# Mutating a minibinder against a GCN5-related N-acetyltransferase

A methionine set between two loop glycines marks this site on the GCN5-related N-acetyltransferase from Ilyobacter. The site also takes in the target's first strand, a lysine-rich helix and a second helix bearing aromatic side chains.

Target sequence: MIVRLGKIEDVEGIKNLYKNAAYEGSGLPILKNEITREYVEGFVKKAIDSGIIVVAEVEGKIIGELHGCRENFYLFDHVISDINIAVLREYRGMGLGKSLFKYFFKKVNKMKDIMRLEVLVRESNPRAIYFYEKVGFIKEGRLRGRIKNFRDELESDIMMGWVKI

Starting minibinder, 78 residues: MEKKKYILEKRENITPNDDDEEIEIKTYVLGKIEVEITEEEYEILREILEIISDLLAGQVPLGSNILSYAVIRKEDEQ

The two are predicted to dock like this:
Amino acid sequence: MIVRLGKIEDVEGIKNLYKNAAYEGSGLPILKNEITREYVEGFVKKAIDSGIIVVAEVEGKIIGELHGCRENFYLFDHVISDINIAVLREYRGMGLGKSLFKYFFKKVNKMKDIMRLEVLVRESNPRAIYFYEKVGFIKEGRLRGRIKNFRDELESDIMMGWVKI
Amino acid sequence: MEKKKYILEKRENITPNDDDEEIEIKTYVLGKIEVEITEEEYEILREILEIISDLLAGQVPLGSNILSYAVIRKEDEQ
């Protein structure tokens, strides 16, 4: 398995990853039928242009993806937000998320103007909260009723932040 | 409910190469045992092993070797 920077040529492989990773309880904030090429190409281009995108692959197949995007406004240009991670179901439980974040943090540490990372994690997802805590994020707040679940019930997100010191 | 053959594996992920361009990850199977379980039991076991493996991964520093457990279909055994 190889972890590397994502490329625009990865869009189709990333789309296939997201379609396979999007299910009830997956933690992805998007429905499978909302995962279009346009959606995926949009965040890939934005992350390449002003953020970070990292992929994991086996023999050309994209099996994991982690990205974050920078704000364009000067007062927020030290922040990477809209962080999402997806791992193909059969590759879960192997520490691939930590490997993706290892590479991501290597890039962040070389970007001297980046001082903060932000992620939103569904409150009902204690595994993701544990994961983000173990890679260095801290809970900062609860956003009440921010997302709907698959049963049309309101759920809350937890804002988690990482600040470079 | 039909029982099928699955393989329970103990795995270790190592990072033989880690440079500015890429991180290489190799997975070694340290041990395995065949089990006969239903598809429903397989799905439950797979989720439980993912949770246990996430816990194990959280106990080591970023970049360390990672122990994990997986259950796979017999036809997917390498």

Every structure and every verdict on binding here is computed, not measured. Mutations always refer to the binder, and each mutant is built from and compared with the incumbent, the best design so far.

## Mutant 1

Do R11L, D19T, E22Y and G58N leave the target bound more firmly than the starting design does?

Prediction: Yes, more firmly. Binder Asn58 rests against target Tyr130 and Phe131, where glycine made little contact. Tyr22 keeps the packing on target Ile2, Thr19 keeps a backbone hydrogen bond to target Lys106, and Leu11 has no lasting contact. Filling the space at 58 may help, though no mutation is isolated. All four carry forward in the new incumbent.

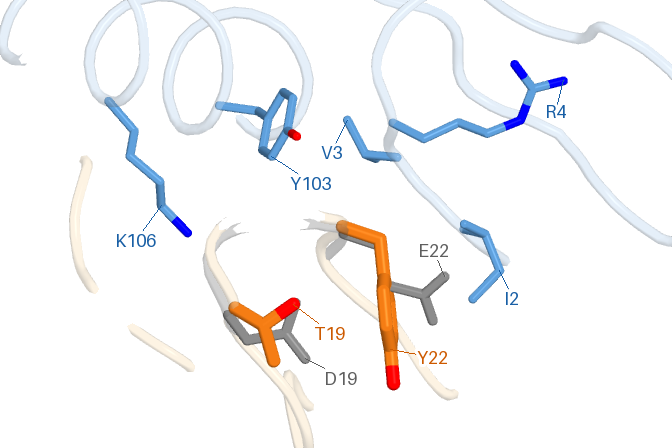
E22Y and D19T near target Ile2 and Lys106, with old side chains gray, new ones orange and target residues blue. Dashes in these pictures mark polar contacts in a single prediction; the description keeps to bonds found in a majority of the models.

## Mutant 2

Does the mutant with E21S, Y22N, G63N and N65Y lose or gain affinity?

Prediction: It loses a great deal. Binder positions 63 and 65 both give up hydrogen bonds to target Lys102. Ser21 retains its backbone bond to target Tyr103 and Asn22 still meets target Ile2, so the loosened loop is the likelier cause.

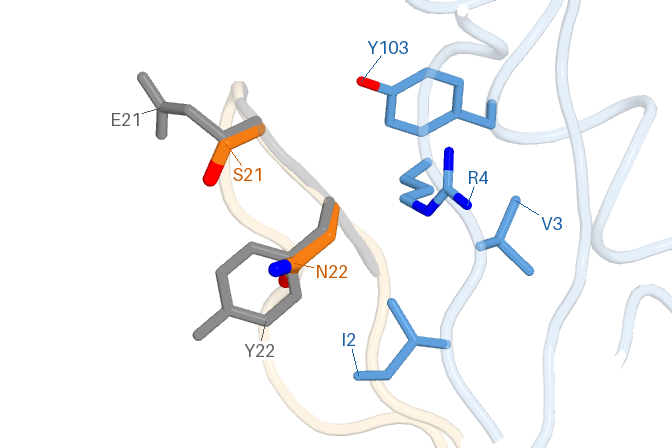
Y22N and E21S with target Ile2, Arg4 and Tyr103.

## Mutant 3

Would D18H, D20N, Y22H and E50N hurt how the binder sticks?

Prediction: Yes, badly. Three binder carboxylates disappear, along with their salt bridges to target Lys102, Lys106, Lys110, Arg92 and Arg127. His22 still lies against target Ile2. Asn20 hydrogen-bonds to Lys110, but neutral groups probably suit this positive surface less well than acids.

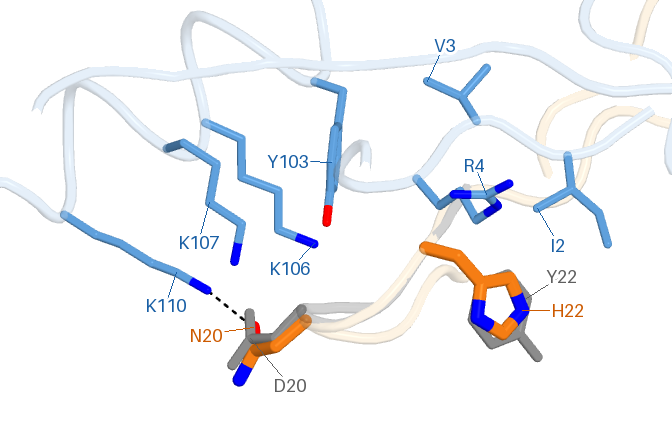
D20N and Y22H with target Ile2, Tyr103 and Lys110.

## Mutant 4

Do D20I and N58S improve affinity?

Prediction: No, affinity drops sharply, and the binder cannot be placed reliably. Isoleucine cannot reproduce Asp20's salt bridge to target Lys110, and serine has less reach toward target Tyr130 and Phe131. Either could matter.

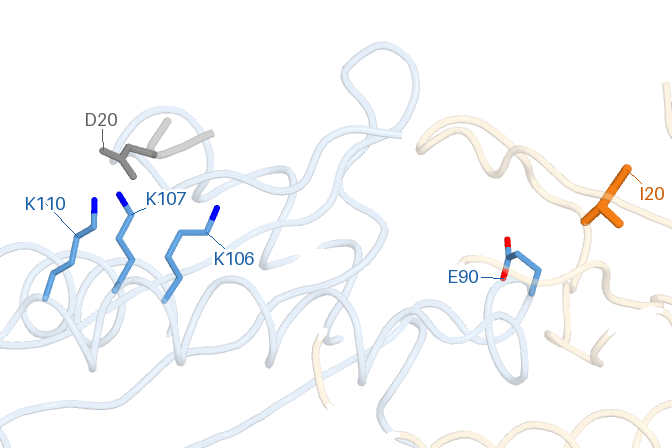
D20I laid onto the incumbent's pose, near target Lys106, Lys107 and Lys110.

## Mutant 5

Is binding gained or reduced with E21T and L55Y?

Prediction: Neither; it is about the same. Binder position 21 holds target Tyr103 through its backbone, which threonine preserves. Tyr55 stays on target Tyr130 and also reaches Arg127, while binder Gly63 loses its bond to target Lys102. The incumbent stays.

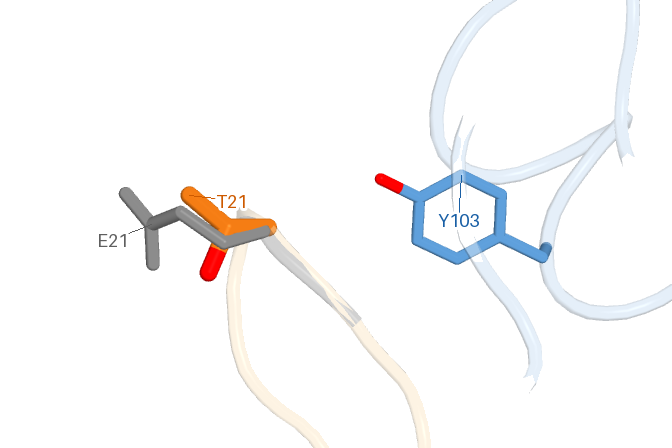
E21T beside target Tyr103.

## Mutant 6

Before I23W, N58M, V60D and L62W go on an order sheet, do they hurt binding?

Prediction: Yes, binding suffers. Trp23 and Asp60 keep their backbone bonds to target Val3 and Lys98, respectively. However, Met58 leaves target Tyr130 for Lys134, Trp62 leaves Lys98 for Val135, and binder Asp18 loses its salt bridge to target Lys102. The added bulk may disturb the fit.

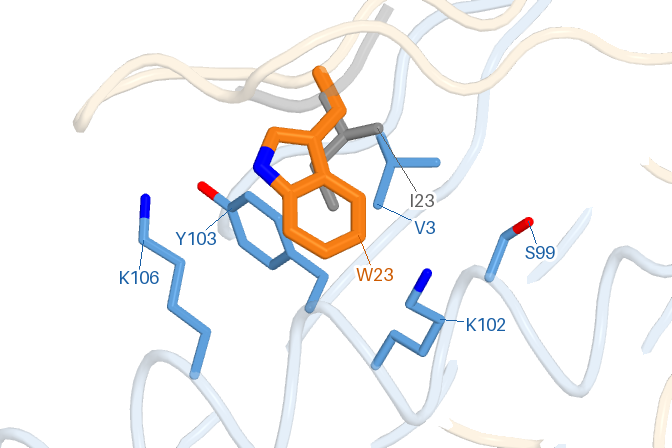
I23W among target Val3, Lys102, Tyr103 and Lys106.

## Mutant 7

Is the target held more firmly with Y22M and L62D?

Prediction: No, far less firmly, and no trustworthy bound structure emerges. In the incumbent, Tyr22 covers target Ile2, and Leu62 nestles against target Lys98, Lys102 and Phe105. Despite those lysines, position 62 probably needs a nonpolar group to meet their hydrocarbon stems and the ring.

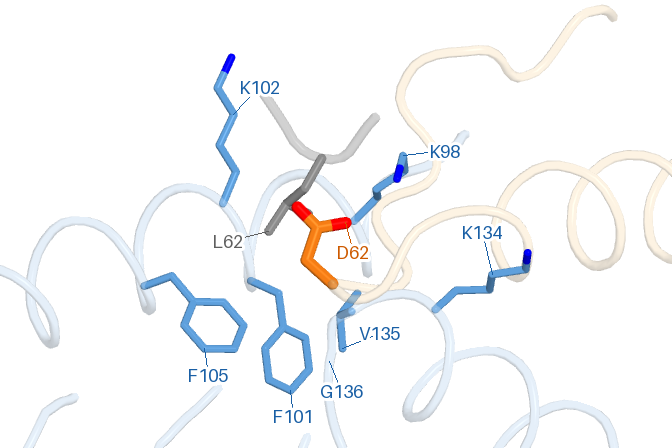
L62D overlaid on the incumbent's pose, with target Lys98, Lys102 and Phe105.

## Mutant 8

Do Y22Q, I51E, Q59F and L62P bring a gain or a loss in affinity?

Prediction: A loss. Pro62 gives up leucine's packing, Phe59 cannot make glutamine's hydrogen bond to target Tyr130, and binder Gly63 and Asn65 release target Lys102. Proline may reshape that loop. Gln22 and Glu51 keep their target partners, Ile2 and Arg127.

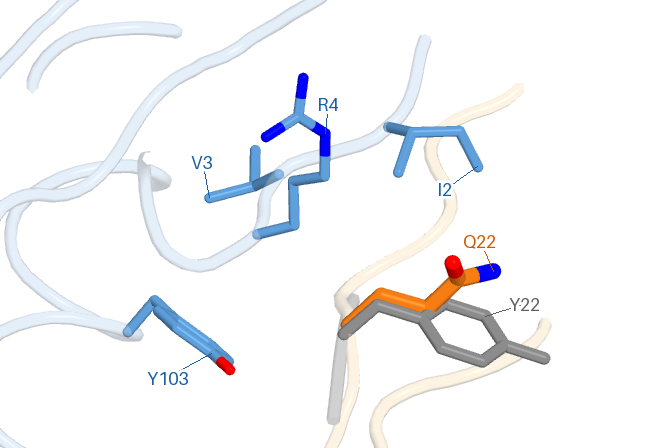
Y22Q beside target Ile2, Val3 and Arg4.

## Mutant 9

Would E50P and D54R weaken the binder's hold?

Prediction: Yes, severely. Pro50 forfeits salt bridges to target Arg92 and Arg127, and Arg54 puts a positive charge beside Arg127, where aspartate paired with it. Repulsion and a proline within the binder's helix are both plausible costs.

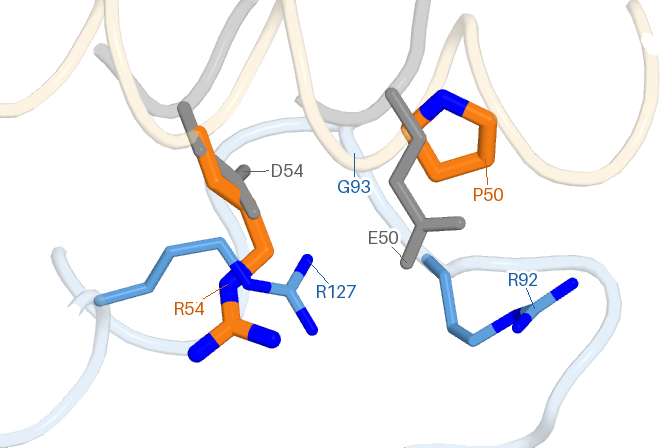
E50P and D54R with target Arg92, Gly93 and Arg127.

## Mutant 10

Does affinity improve with D18N and S64N?

Prediction: No, it drops. Asp18's salt bridges to target Lys102 and Lys106 give way to a hydrogen bond with Lys106, and binder position 64 loses its backbone bond to Lys102. Binder Leu62 and Gly63 also let go of Lys102, suggesting that this lysine is an important anchor.

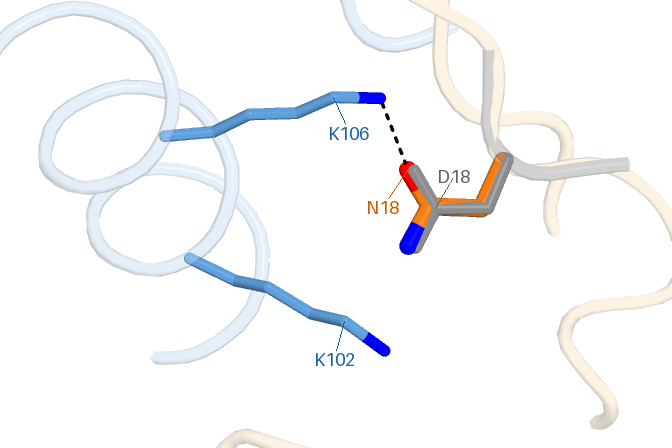
D18N with target Lys102 and Lys106.

## Mutant 11

With I23L and A57I, is binding gained or reduced?

Prediction: Gained. Alanine only grazed target Lys98, whereas Ile57 lies across Met94, Gly95 and Lys98 and makes a backbone hydrogen bond to that lysine. Leu23 keeps the strand pairing with target Val3 and now packs against it too. Closer nonpolar fit at either position could explain the gain. Both mutations join the incumbent.

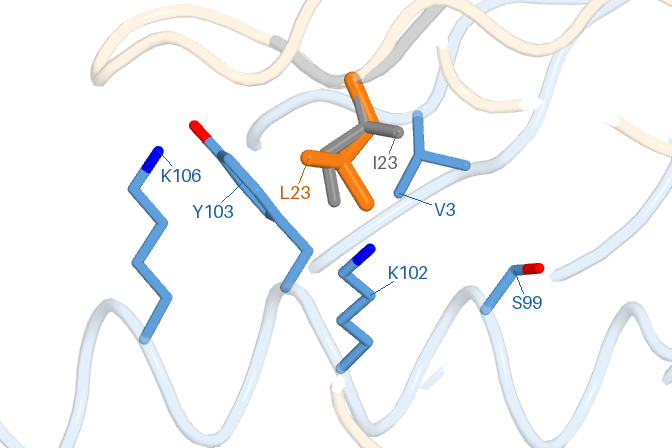
I23L among target Val3, Lys102 and Tyr103.

## Mutant 12

If D20S, Y22R, E50N and S53R were ordered together, would binding suffer?

Prediction: Yes, greatly, and the binder's placement is uncertain. The acids that paired with target Lys110 and Arg92 are gone, while arginines replace residues that touched target Ile2 and Gly93. This shift toward positive charge probably conflicts with an already positive site.

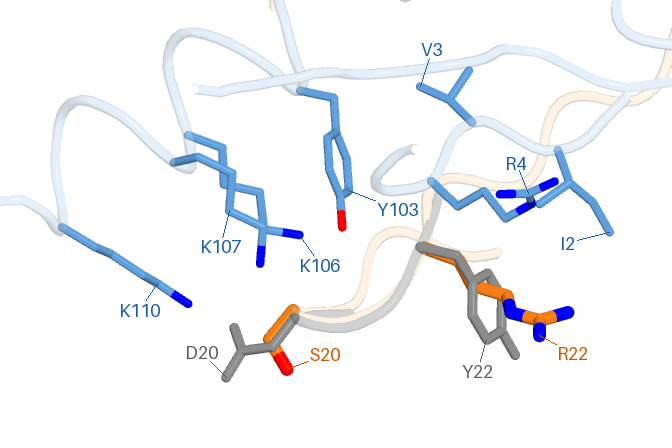
D20S and Y22R laid onto the incumbent's pose, near target Ile2, Arg4 and Lys110.

## Mutant 13

Do I57T and L67Q leave the target bound more firmly?

Prediction: No, less firmly. Thr57 touches only target Gly95, losing Met94 and Lys98. Gln67 trades packing on target Gly95 and Lys98 for hydrogen bonds to Ser99 and the Gly95 backbone. The new polar bonds apparently do not repay the lost nonpolar contact.

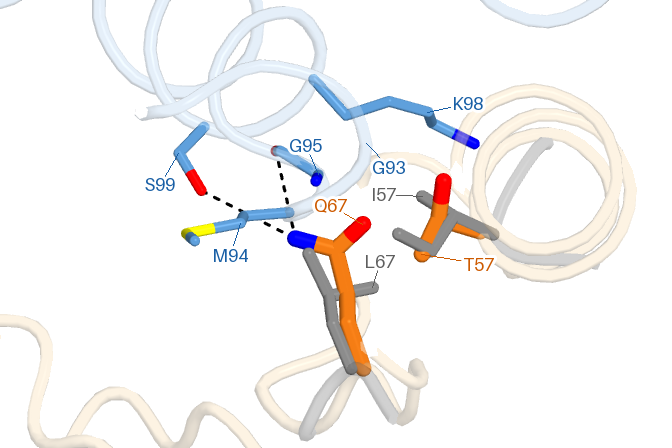
I57T and L67Q with target Met94, Gly95, Lys98 and Ser99.

## Mutant 14

Does the mutant with T15Q, E24V, D54S and Y69L lose or gain affinity?

Prediction: It loses heavily, leaving no dependable pose to inspect. In the incumbent, Asp54 pairs with target Arg127, Tyr69 rests on target Met94, Glu24 meets target Ile2, and Thr15 only brushes target Lys102. The missing acid is one suspect among several.

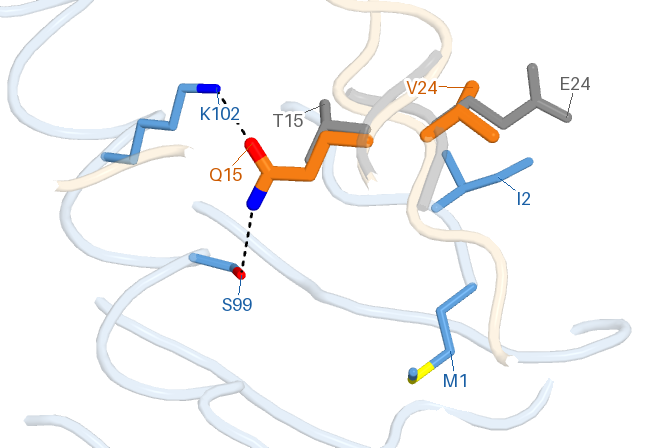
E24V and T15Q overlaid on the incumbent's pose, with target Met1, Ile2 and Lys102.

## Mutant 15

Would I51L and P61V hurt how the binder sticks?

Prediction: Yes, by a wide margin. Their own contacts do not explain it: Leu51 still meets target Arg127, and position 61 still skims target Lys98. Elsewhere, binder Leu23, Gln59 and Leu62 lose contacts with target Tyr103, Tyr130 and Phe101, respectively. Perhaps proline was holding the loop in shape.

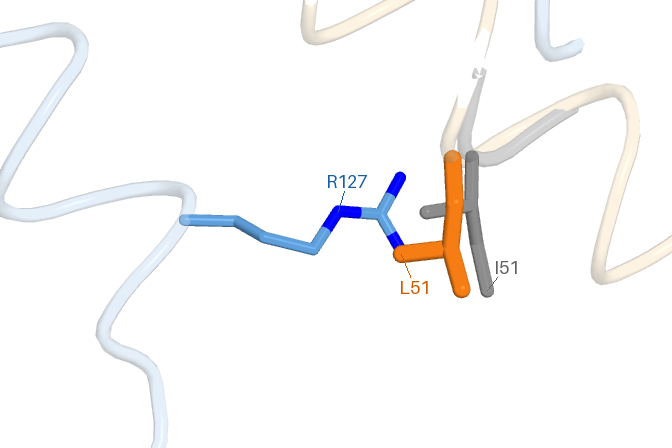
I51L beside target Arg127.

## The resulting design

Mutant 11 is the best overall, and is predicted to bind far better than the start, with a confidently modelled interface. It carries R11L, D19T, E22Y, I23L, A57I and G58N.

Final sequence: MEKKKYILEKLENITPNDTDEYLEIKTYVLGKIEVEITEEEYEILREILEIISDLLINQVPLGSNILSYAVIRKEDEQ

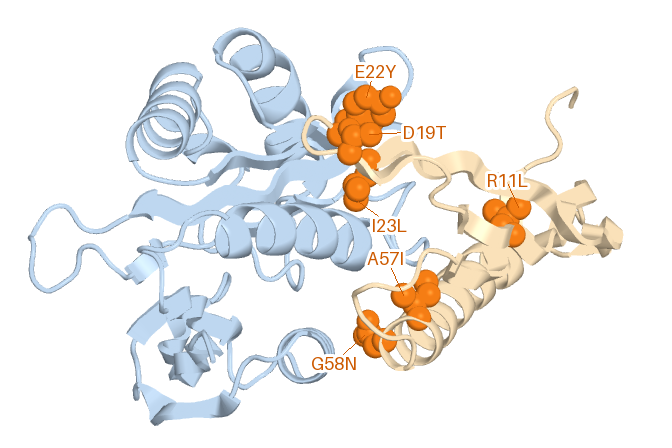
The final complex, with the target pale blue, the binder pale orange and side chains that differ from the start as orange spheres.

## What this target wants

The predictions favor acids at binder positions 18, 20, 50 and 54, facing target Lys106, Lys110, Arg92 and Arg127, respectively. They also favor medium-sized nonpolar side chains: Leu23 against target Val3 and Tyr103, Ile57 and Leu67 over target Gly95 and Lys98, and Leu62 against target Phe101 and Phe105.

In the best model, the binder backbone at 23 and 25 pairs with the target's first strand, Asn58 and Gln59 meet target Tyr130, and Ser64 and Asn65 hydrogen-bond to target Lys102.

Predicted binding falls in mutants that remove those acids, add arginines, put polar groups in the nonpolar positions, introduce tryptophans at 23 and 62, or add or remove prolines at the interface. Because the mutations all come in groups, each preference remains an inference.